# Side chains at a nanobody–NIPSNAP interface

The target was a NIPSNAP domain-containing protein from Actinomycetes.

Target sequence: MYQLRFYTLRTAEALQDYATVHWPRHIPSLRAFGVTTHGIWTDHDADTHRLVALIAYPDGADPGEVTAAYMASPEFAADMRGFDIGNIVDVEEVLLDPAALSPLS

Starting nanobody, numbered sequentially along the chain: QVQLVETGGGLVQAGGSLRLSCAASGSTSFIRRMGWFRQAPGKEREFVATIRFYRDRTYYADSVKGRFTISRDNGKNMVYLQMHSLKPEDTAIYYCAAALLFGSDRPDYPNYWGQGTQVTVSS

Here is the predicted structure of the unmutated complex.
């Protein structure tokens, strides 16, 4: 099961920090919890302060349980060290199933 | 960790009203959405309503739209479900749910659940 995640950051500085420091830390930590990161992008319109991530959960996993376990872990605490979580003002997500012949399946 | 406690359930006659409350405690600064789900006997748990903390945007299941209102108290980590025009088919255990930075309230994958509160609507 795939998921698009949209993060809205309070400022351009917070976006840059989250994208270049903290998401690179999330990637290996999430993999240890069975979550694969396929891509991380920032919105081309810089005034949006938006980051987009595409991840995949293991087959049969409950996304809420998996991500709760990650967020309770020492890995998550280390990954977020130095970042004010109040700068993440919104998160939107869409769970996705691959279409037929999708290159990601 | 986040703990969610529901109150306000009970027995009510058809056409009546109830207000459910959910109090969040613990690591509440990570919460970005809260909502309500319900489970009737012999059925799967279903989405009822959700509120996103960013601009308090609300979404409702079609079965409750126009009858139920979700709201929150910004200063108290409290979420409410005001239920009007209750029907016997609204009888269920109602669960409060929260989605954090990596959680999802769609399709029914929040990070944390409350213990549930029973709502019974008699005809």
């Amino acid at each position: 099961m795939y998921q698009l995640r949209f993060y809205t950051l309070r400022t351009a500085e917070a976006l840059q920090d989250y994208a270049t420091v903290h998401w690179p830390r999330h990637i290996p930590s999430l993999r240890a919890f069975g979550v694969t990161t396929h891509g991380i992008w920032t919105d081309h319109d810089a005034d949006t302060h938006r980051l987009v991530a595409l991840i995949a959960y293991p087959d049969g996993a409950d996304p809420g349980e998996v991500t709760a376990a990650y967020m309770a872990s020492p890995e998550f605490a280390a990954d977020m060290r130095g970042f004010d979580i109040g700068n993440i003002v919104d998160v939107e997500e869409v769970l996705l199933d691959p279409a037929a012949l999708s290159p990601l399946s | 960790q986040v703990q969610l406690v529901e109150t306000g359930g009970g027995l009510v006659q058809a056409g009546g009203s109830l207000r459910l409350s959910c109090a969040a405690s613990g690591s509440t600064s990570f919460i970005r959405r809260m909502g309500w789900f319900r489970q009737a006997p012999g059925k799967e748990r279903e989405f009822v309503a959700t509120i996103r903390f960013y601009r308090d945007r609300t979404y409702y299941a079609d079965s409750v739209k126009g009858r139920f209102t979700i709201s929150r108290d910004n200063g108290k980590n409290m979420v409410y479900l005001q239920m009007h025009s209750l029907k016997p088919e609204d009888t269920a255990i109602y669960y409060c749910a929260a989605a954090l930075l990596f959680g999802s309230d769609r399709p029914d994958y929040p990070n944390y659940w409350g213990q549930g509160t029973q709502v019974t609507v008699s005809s």

Every structure and binding outcome here was computed, and none was measured.

## CDR3 and its neighbouring loops

The first swap was Leu100→Gly, in the binder's CDR3, where leucine rested against the target's Met71. By the model's reckoning, this variant bound far more strongly than the starting design, and it became the reference. Glycine only grazed the target, while the binder's Phe30 moved from the target's Phe76 to Met71. Removing the side chain probably let the loops settle more closely.

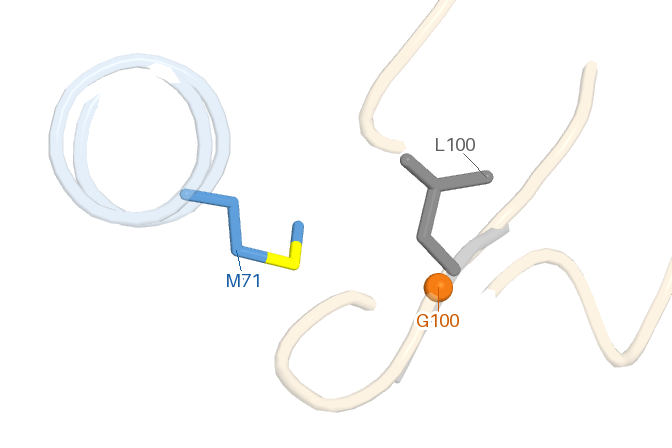
Leu100→Gly beside the target's Met71, with the old side chain gray, the new one orange and target residues blue. Each close-up shows one of several predicted models, with close polar atoms joined by dashes; a bond that most other predictions lack is treated as absent in the text.

Ser104→Gln lengthened a CDR3 residue that lay against the target's Glu93 and hydrogen-bonded to it. Predicted affinity worsened sharply. Glutamine still touched Glu93 and reached Leu95, but its hydrogen bond went to the target's Gln3. Serine's short reach apparently suited Glu93 better.

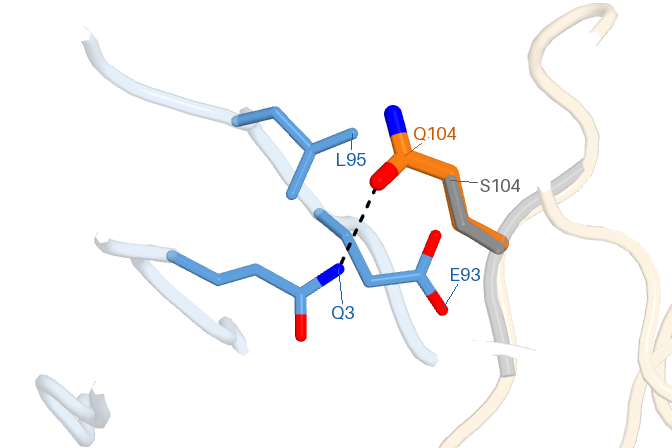
Ser104→Gln with the target's Gln3, Glu93 and Leu95.

Next came Phe30→Lys/Arg57→Tyr/Gly100→Met/Asp105→Ala. In CDR1, Phe30 touched the target's Met71 and Ile85, and in CDR2, Arg57 formed salt bridges with Asp90 and Glu92. Gly100 made little contact, and Asp105's backbone bonded to the target's Glu93. The resulting binder was predicted to be much looser than the reference, and could not be placed reliably. A charge on a hydrophobic patch, lost salt bridges and renewed bulk at position 100 were all possible causes.

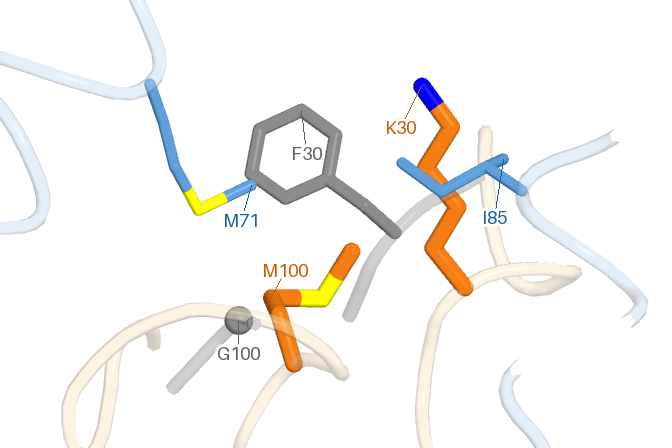
Phe30→Lys and Gly100→Met with the target's Met71 and Ile85.

Tyr109→Phe removed the hydroxyl from a CDR3 ring lying on the target's Met1, Pro63 and Leu95. Against the reference, the modelled binding was about equivalent, and the swap was not kept. The same contacts remained, suggesting that the hydroxyl added little.

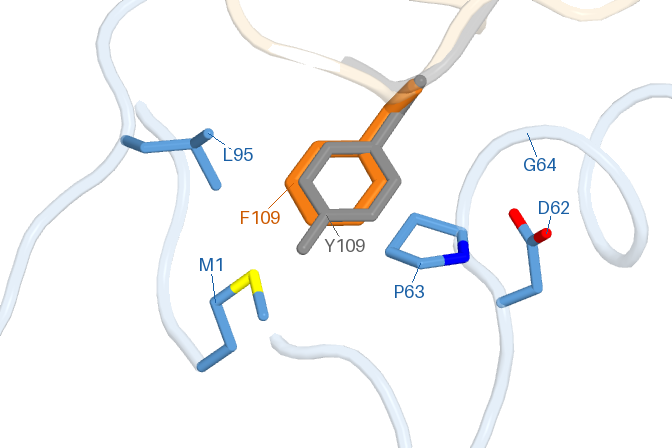
Tyr109→Phe with the target's Met1, Asp62, Pro63, Gly64 and Leu95.

Arg57→Asn/Phe102→Tyr/Gly103→Arg/Tyr109→Ile again changed the salt-bridging arginine and the ring at 109. It also altered Phe102, nestled among the target's Trp23, His26, Leu30, Thr67, Tyr70, Met71 and Phe76, and Gly103, whose backbone bonded to the target's Arg5. In the prediction, the combination hurt binding badly and gave no trustworthy pose. A hydroxyl in a largely hydrophobic pocket or an arginine near Arg5 could have contributed, but neither was tested alone.

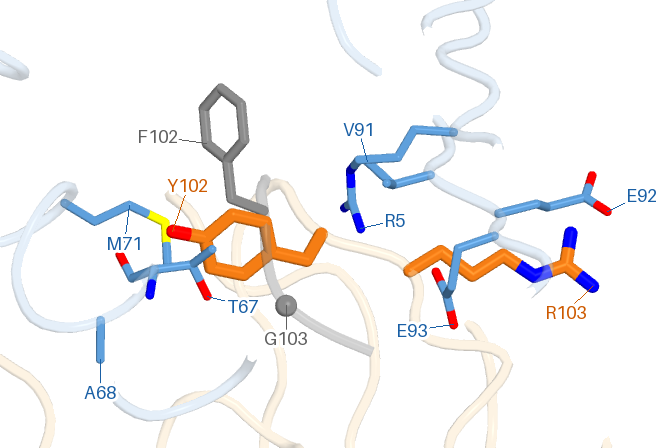
Phe102→Tyr and Gly103→Arg, laid onto the earlier pose, with the target's Arg5, Thr67, Ala68, Met71 and Val91 to Glu93.

## The helical face and the adjoining strands

Phe30→Asn put a small amide in place of the ring touching the target's Met71 and Ile85. Compared with the reference, the predicted outcome was a loss. Asparagine touched only the target's Phe76, and was probably too short and polar to cover this hydrophobic patch.

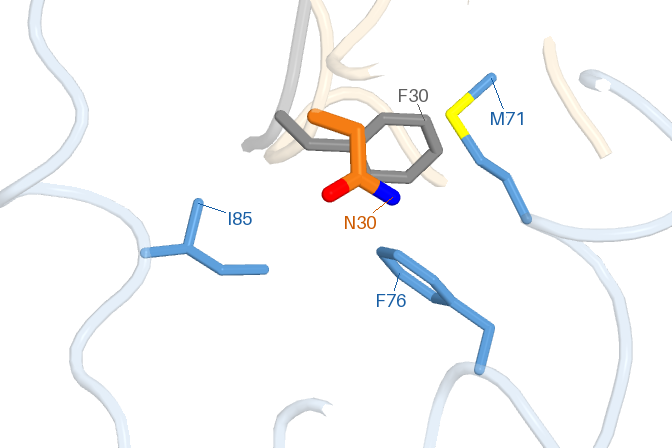
Phe30→Asn with the target's Met71, Phe76 and Ile85.

Asn111→Arg replaced a CDR3 amide that hydrogen-bonded to the target's Thr67 and Gly64 backbone while touching Ala68 and Met71. The model judged this variant far weaker than the reference. Arginine found no steady partner, and the binder's Arg33 lost its salt bridge to the target's Glu93. The long side chain seemingly could not fit where asparagine had met the helix.

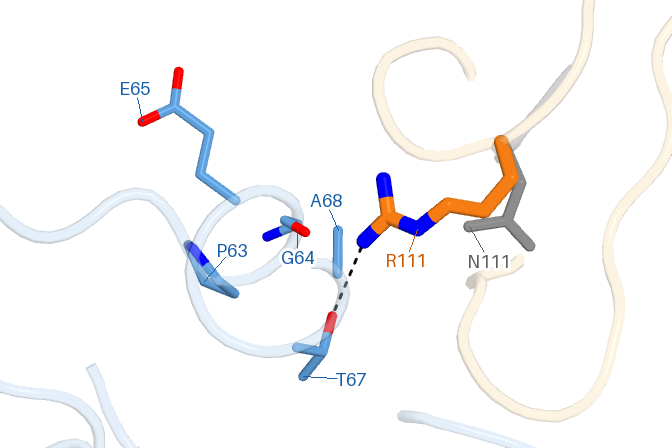
Asn111→Arg, with the old binder laid onto the new pose, near the target's Pro63, Gly64, Glu65, Thr67 and Ala68.

Asn111→Asp changed the same helix-binding residue, keeping its size but adding a negative charge. Computed affinity fell steeply. Of asparagine's contacts, only the bond to the target's Thr67 survived. Aspartate cannot donate a hydrogen bond to a backbone carbonyl, which likely explained losing Gly64.

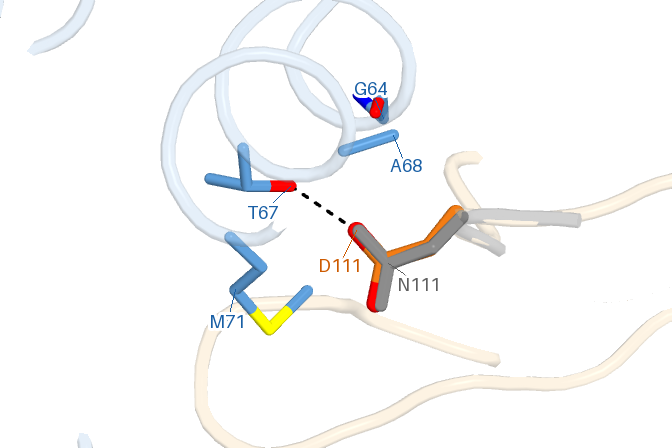
Asn111→Asp with the target's Gly64, Thr67, Ala68 and Met71.

In Arg32→Asn/Arg52→Met/Phe102→Trp/Ser104→Arg, CDR1's Arg32 had bonded to the target backbone at Ile85 and Ile88, and CDR2's Arg52 had paired with Glu93. Phe102 had filled the pocket, and Ser104 had also bonded to Glu93. The result was expected to be a much looser binder than the reference, with no dependable pose. Lost polar bonds or crowding were plausible, but the swaps' effects could not be separated.

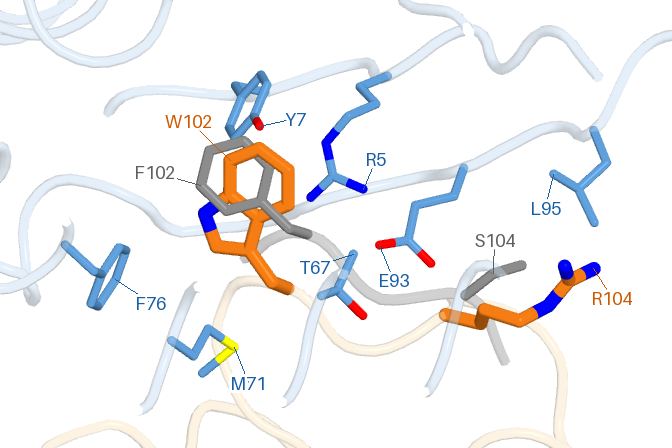
Phe102→Trp and Ser104→Arg with the target's Arg5, Tyr7, Thr67, Met71, Phe76, Glu93 and Leu95.

## The hydrophobic patch and pocket

Phe30→Ile/Leu101→Ile/Asp108→Gln/Tyr109→Phe came next. Phe30 lay on the target's Met71 and Ile85, and Leu101 on Phe76, Ile85 and Ile88, with backbone bonds to Arg5 and Tyr7. Asp108 had no steady contact, and Tyr109 touched the target's Met1, Pro63 and Leu95. Against the reference, predicted binding was stronger, and all four swaps were carried forward.

Ile30 added the target's Phe76, while Ile101 traded Ile85 for Val91 and kept its backbone bonds. Gln108 stayed free, and Phe109 lost the target's Met1. The isoleucines may have fitted the patch better, though no single swap could be credited.

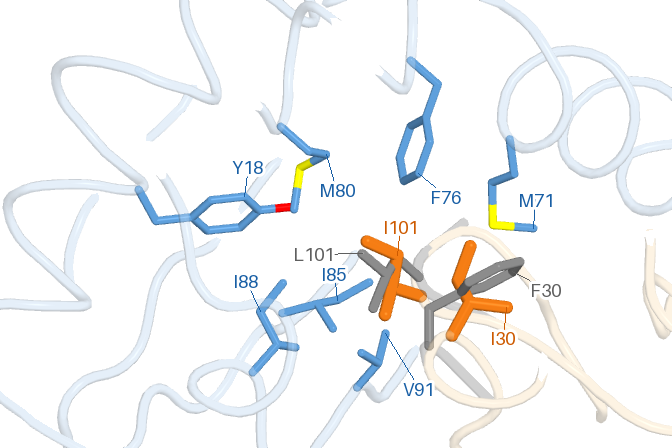
Leu101→Ile and Phe30→Ile with the target's Tyr18, Met71, Phe76, Met80, Ile85, Ile88 and Val91.

Arg32→Lys/Ser104→Trp/Pro107→Val/Tyr112→Asn altered the arginine bonded to the target's backbone and the serine bonded to its Glu93. In CDR3, Pro107 rested on the target's Leu95, and Tyr112 brushed Ala68 and Met71. These swaps greatly hurt modelled binding and left the pose uncertain. Lysine lacks arginine's forked hydrogen-bonding head, and tryptophan is far larger than serine, but the cause remained unresolved.

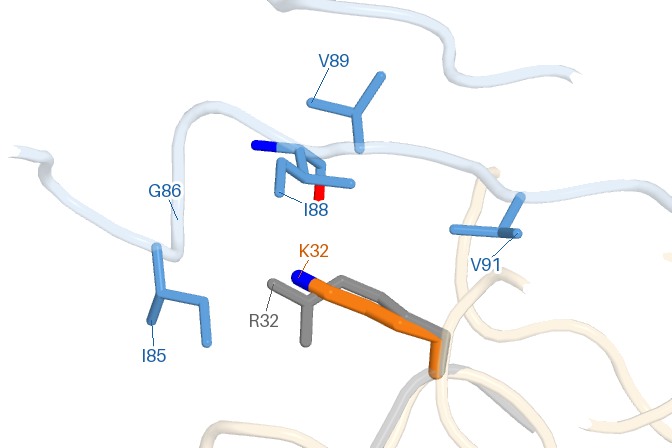
Arg32→Lys, laid onto the earlier pose, with the target's Ile85, Gly86, Ile88, Val89 and Val91.

Phe102→Ile changed only the pocket residue, whose backbone also bonded to the target's Arg5 and Thr67. The predicted outcome was a large loss. Isoleucine kept the target's His26, Thr67, Tyr70 and Met71, but lost Trp23, Leu30, Phe76 and those backbone bonds. Hydrophobicity alone was apparently insufficient without the ring's reach and shape.

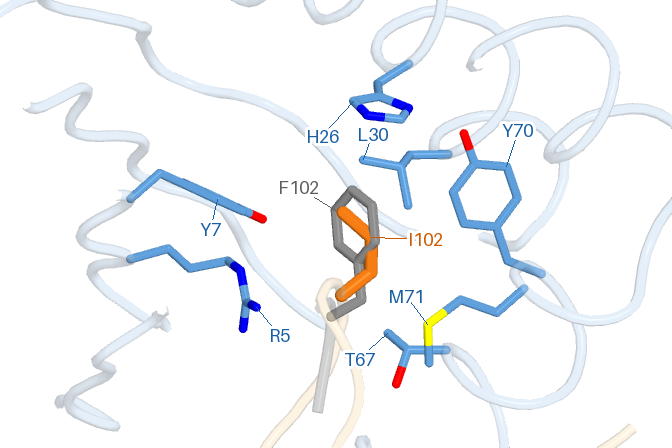
Phe102→Ile with the target's Arg5, Tyr7, His26, Leu30, Thr67, Tyr70 and Met71.

## Around the target's Gly64, Glu93 and Leu95

Pro110→Ile replaced a CDR3 proline that only skimmed the target's Gly64. By the model's reckoning, this variant bound more strongly, and it became the reference. Isoleucine made just as little contact, but its neighbours shifted: Gln108 formed a backbone bond with the target's Gly64, Arg106 reached Leu95, and Phe109 reached Gln3. Releasing proline's backbone constraint may have allowed this, although Phe102 lost its backbone bonds.

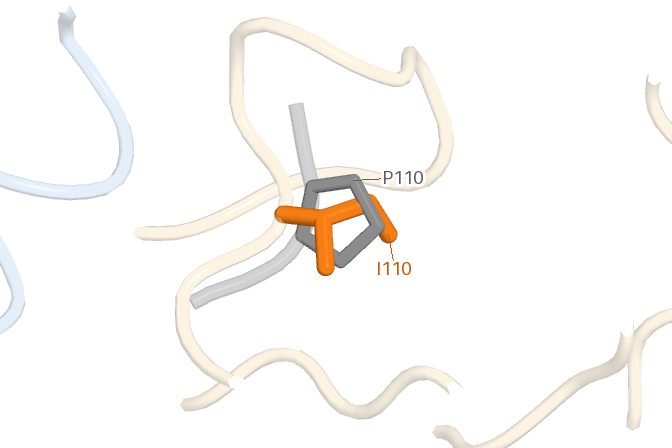
Pro110→Ile, with no target residue close enough to be drawn.

Arg106→Leu changed the CDR3 side chain now lying on the target's Leu95. Predicted affinity was roughly maintained, and arginine stayed. Leucine touched the same residue, presumably standing in for arginine's hydrocarbon stem.

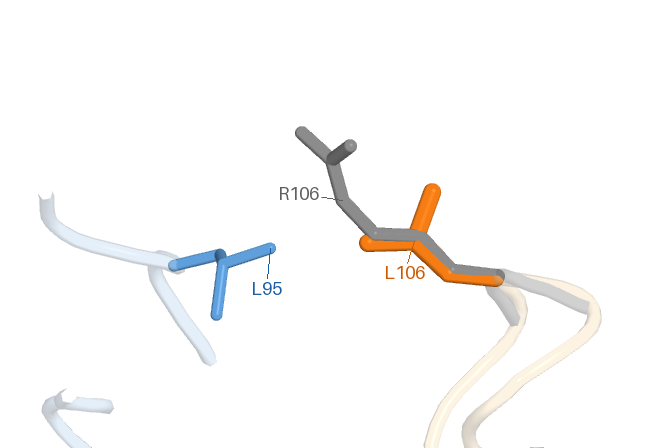
Arg106→Leu with the target's Leu95.

Arg33→Ala removed a CDR1 side chain that bonded to the target's Val91 backbone and formed a salt bridge with Glu93. The resulting binder was modelled as tighter, and it became the reference. Alanine made no steady contact, but the binder's Arg106 took over the bridge, and its Asp105 no longer sat close to the like-charged Glu93. Phe102 also regained its backbone bond to the target's Arg5. This rearrangement probably outweighed the lost bonds.

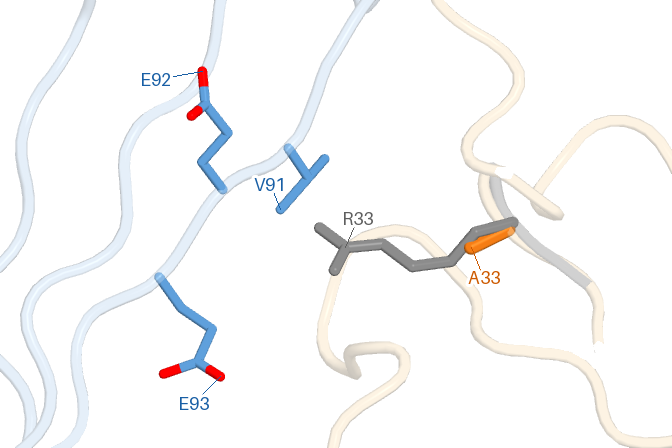
Arg33→Ala with the target's Val91, Glu92 and Glu93.

## CDR2 and CDR1 contacts

Tyr54→Asn replaced a CDR2 ring lying on the target's Val89 and Asp90. Against the reference, computed binding was about equivalent, and tyrosine stayed. Asparagine lost Val89 but hydrogen-bonded to Asp90, apparently an even trade.

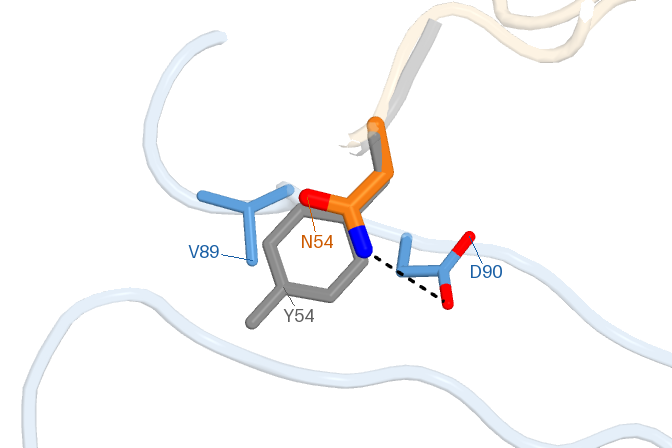
Tyr54→Asn with the target's Val89 and Asp90.

Ile30→Leu moved the branch point of the side chain touching the target's Met71, Phe76 and Ile85. The swap neither helped nor hurt predicted binding appreciably, and was not kept. Leucine covered the same residues, suggesting that either shape fitted.

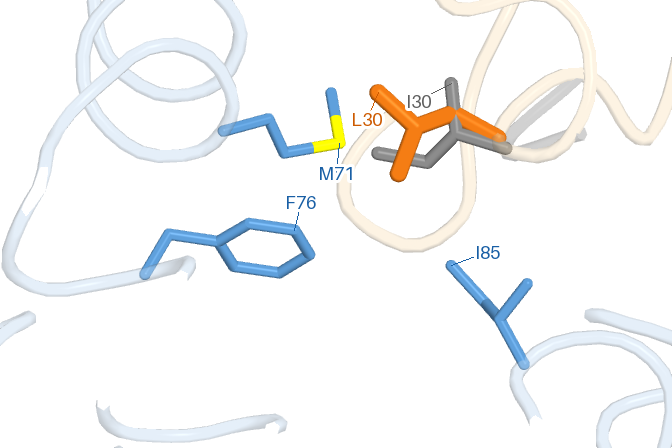
Ile30→Leu with the target's Met71, Phe76 and Ile85.

## The whole interface

The best design carried Phe30→Ile/Arg33→Ala/Leu100→Gly/Leu101→Ile/Asp108→Gln/Tyr109→Phe/Pro110→Ile. It had a confidently modelled interface and was predicted to bind far better than the starting nanobody.

Final sequence: QVQLVETGGGLVQAGGSLRLSCAASGSTSIIRAMGWFRQAPGKEREFVATIRFYRDRTYYADSVKGRFTISRDNGKNMVYLQMHSLKPEDTAIYYCAAAGIFGSDRPQFINYWGQGTQVTVSS

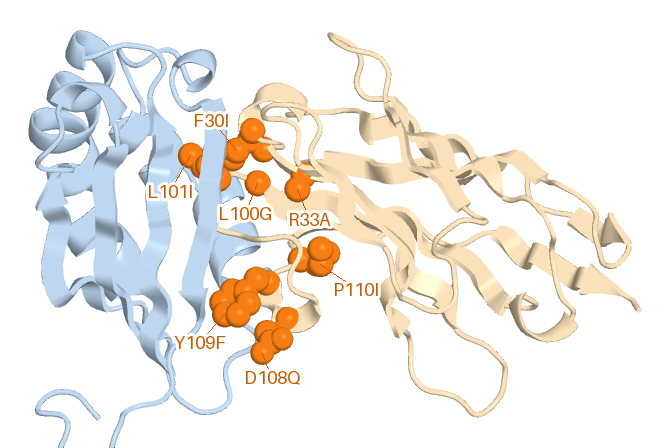
The final complex, with the target pale blue, the binder pale orange and side chains that differ from the start as orange spheres.

The predictions favored phenylalanine at binder position 102 to fill the target's helical pocket, and a hydrophobic residue at 30 to cover Met71, Phe76 and Ile85, with Ile101 alongside. They favored a short hydroxyl at 104 for the target's Glu93 and a neutral amide at 111 for its Gly64 and Thr67. The best model also held the target's backbone through Arg32, bonded to its Arg5 through the main chain of 101 to 103, and laid an aromatic ring at 109 on its Pro63 and Leu95.

Elsewhere, the predictions favored room for the loops to settle: glycine at binder position 100, alanine at 33 and isoleucine rather than proline at 110. Positions 54 and 106 tolerated the swaps tried, though 106 was tested before it formed its salt bridge. The choices to avoid, on these predictions, were a small polar residue at 30, loss of the ring at 102, a longer side chain at 104 and either charge at 111.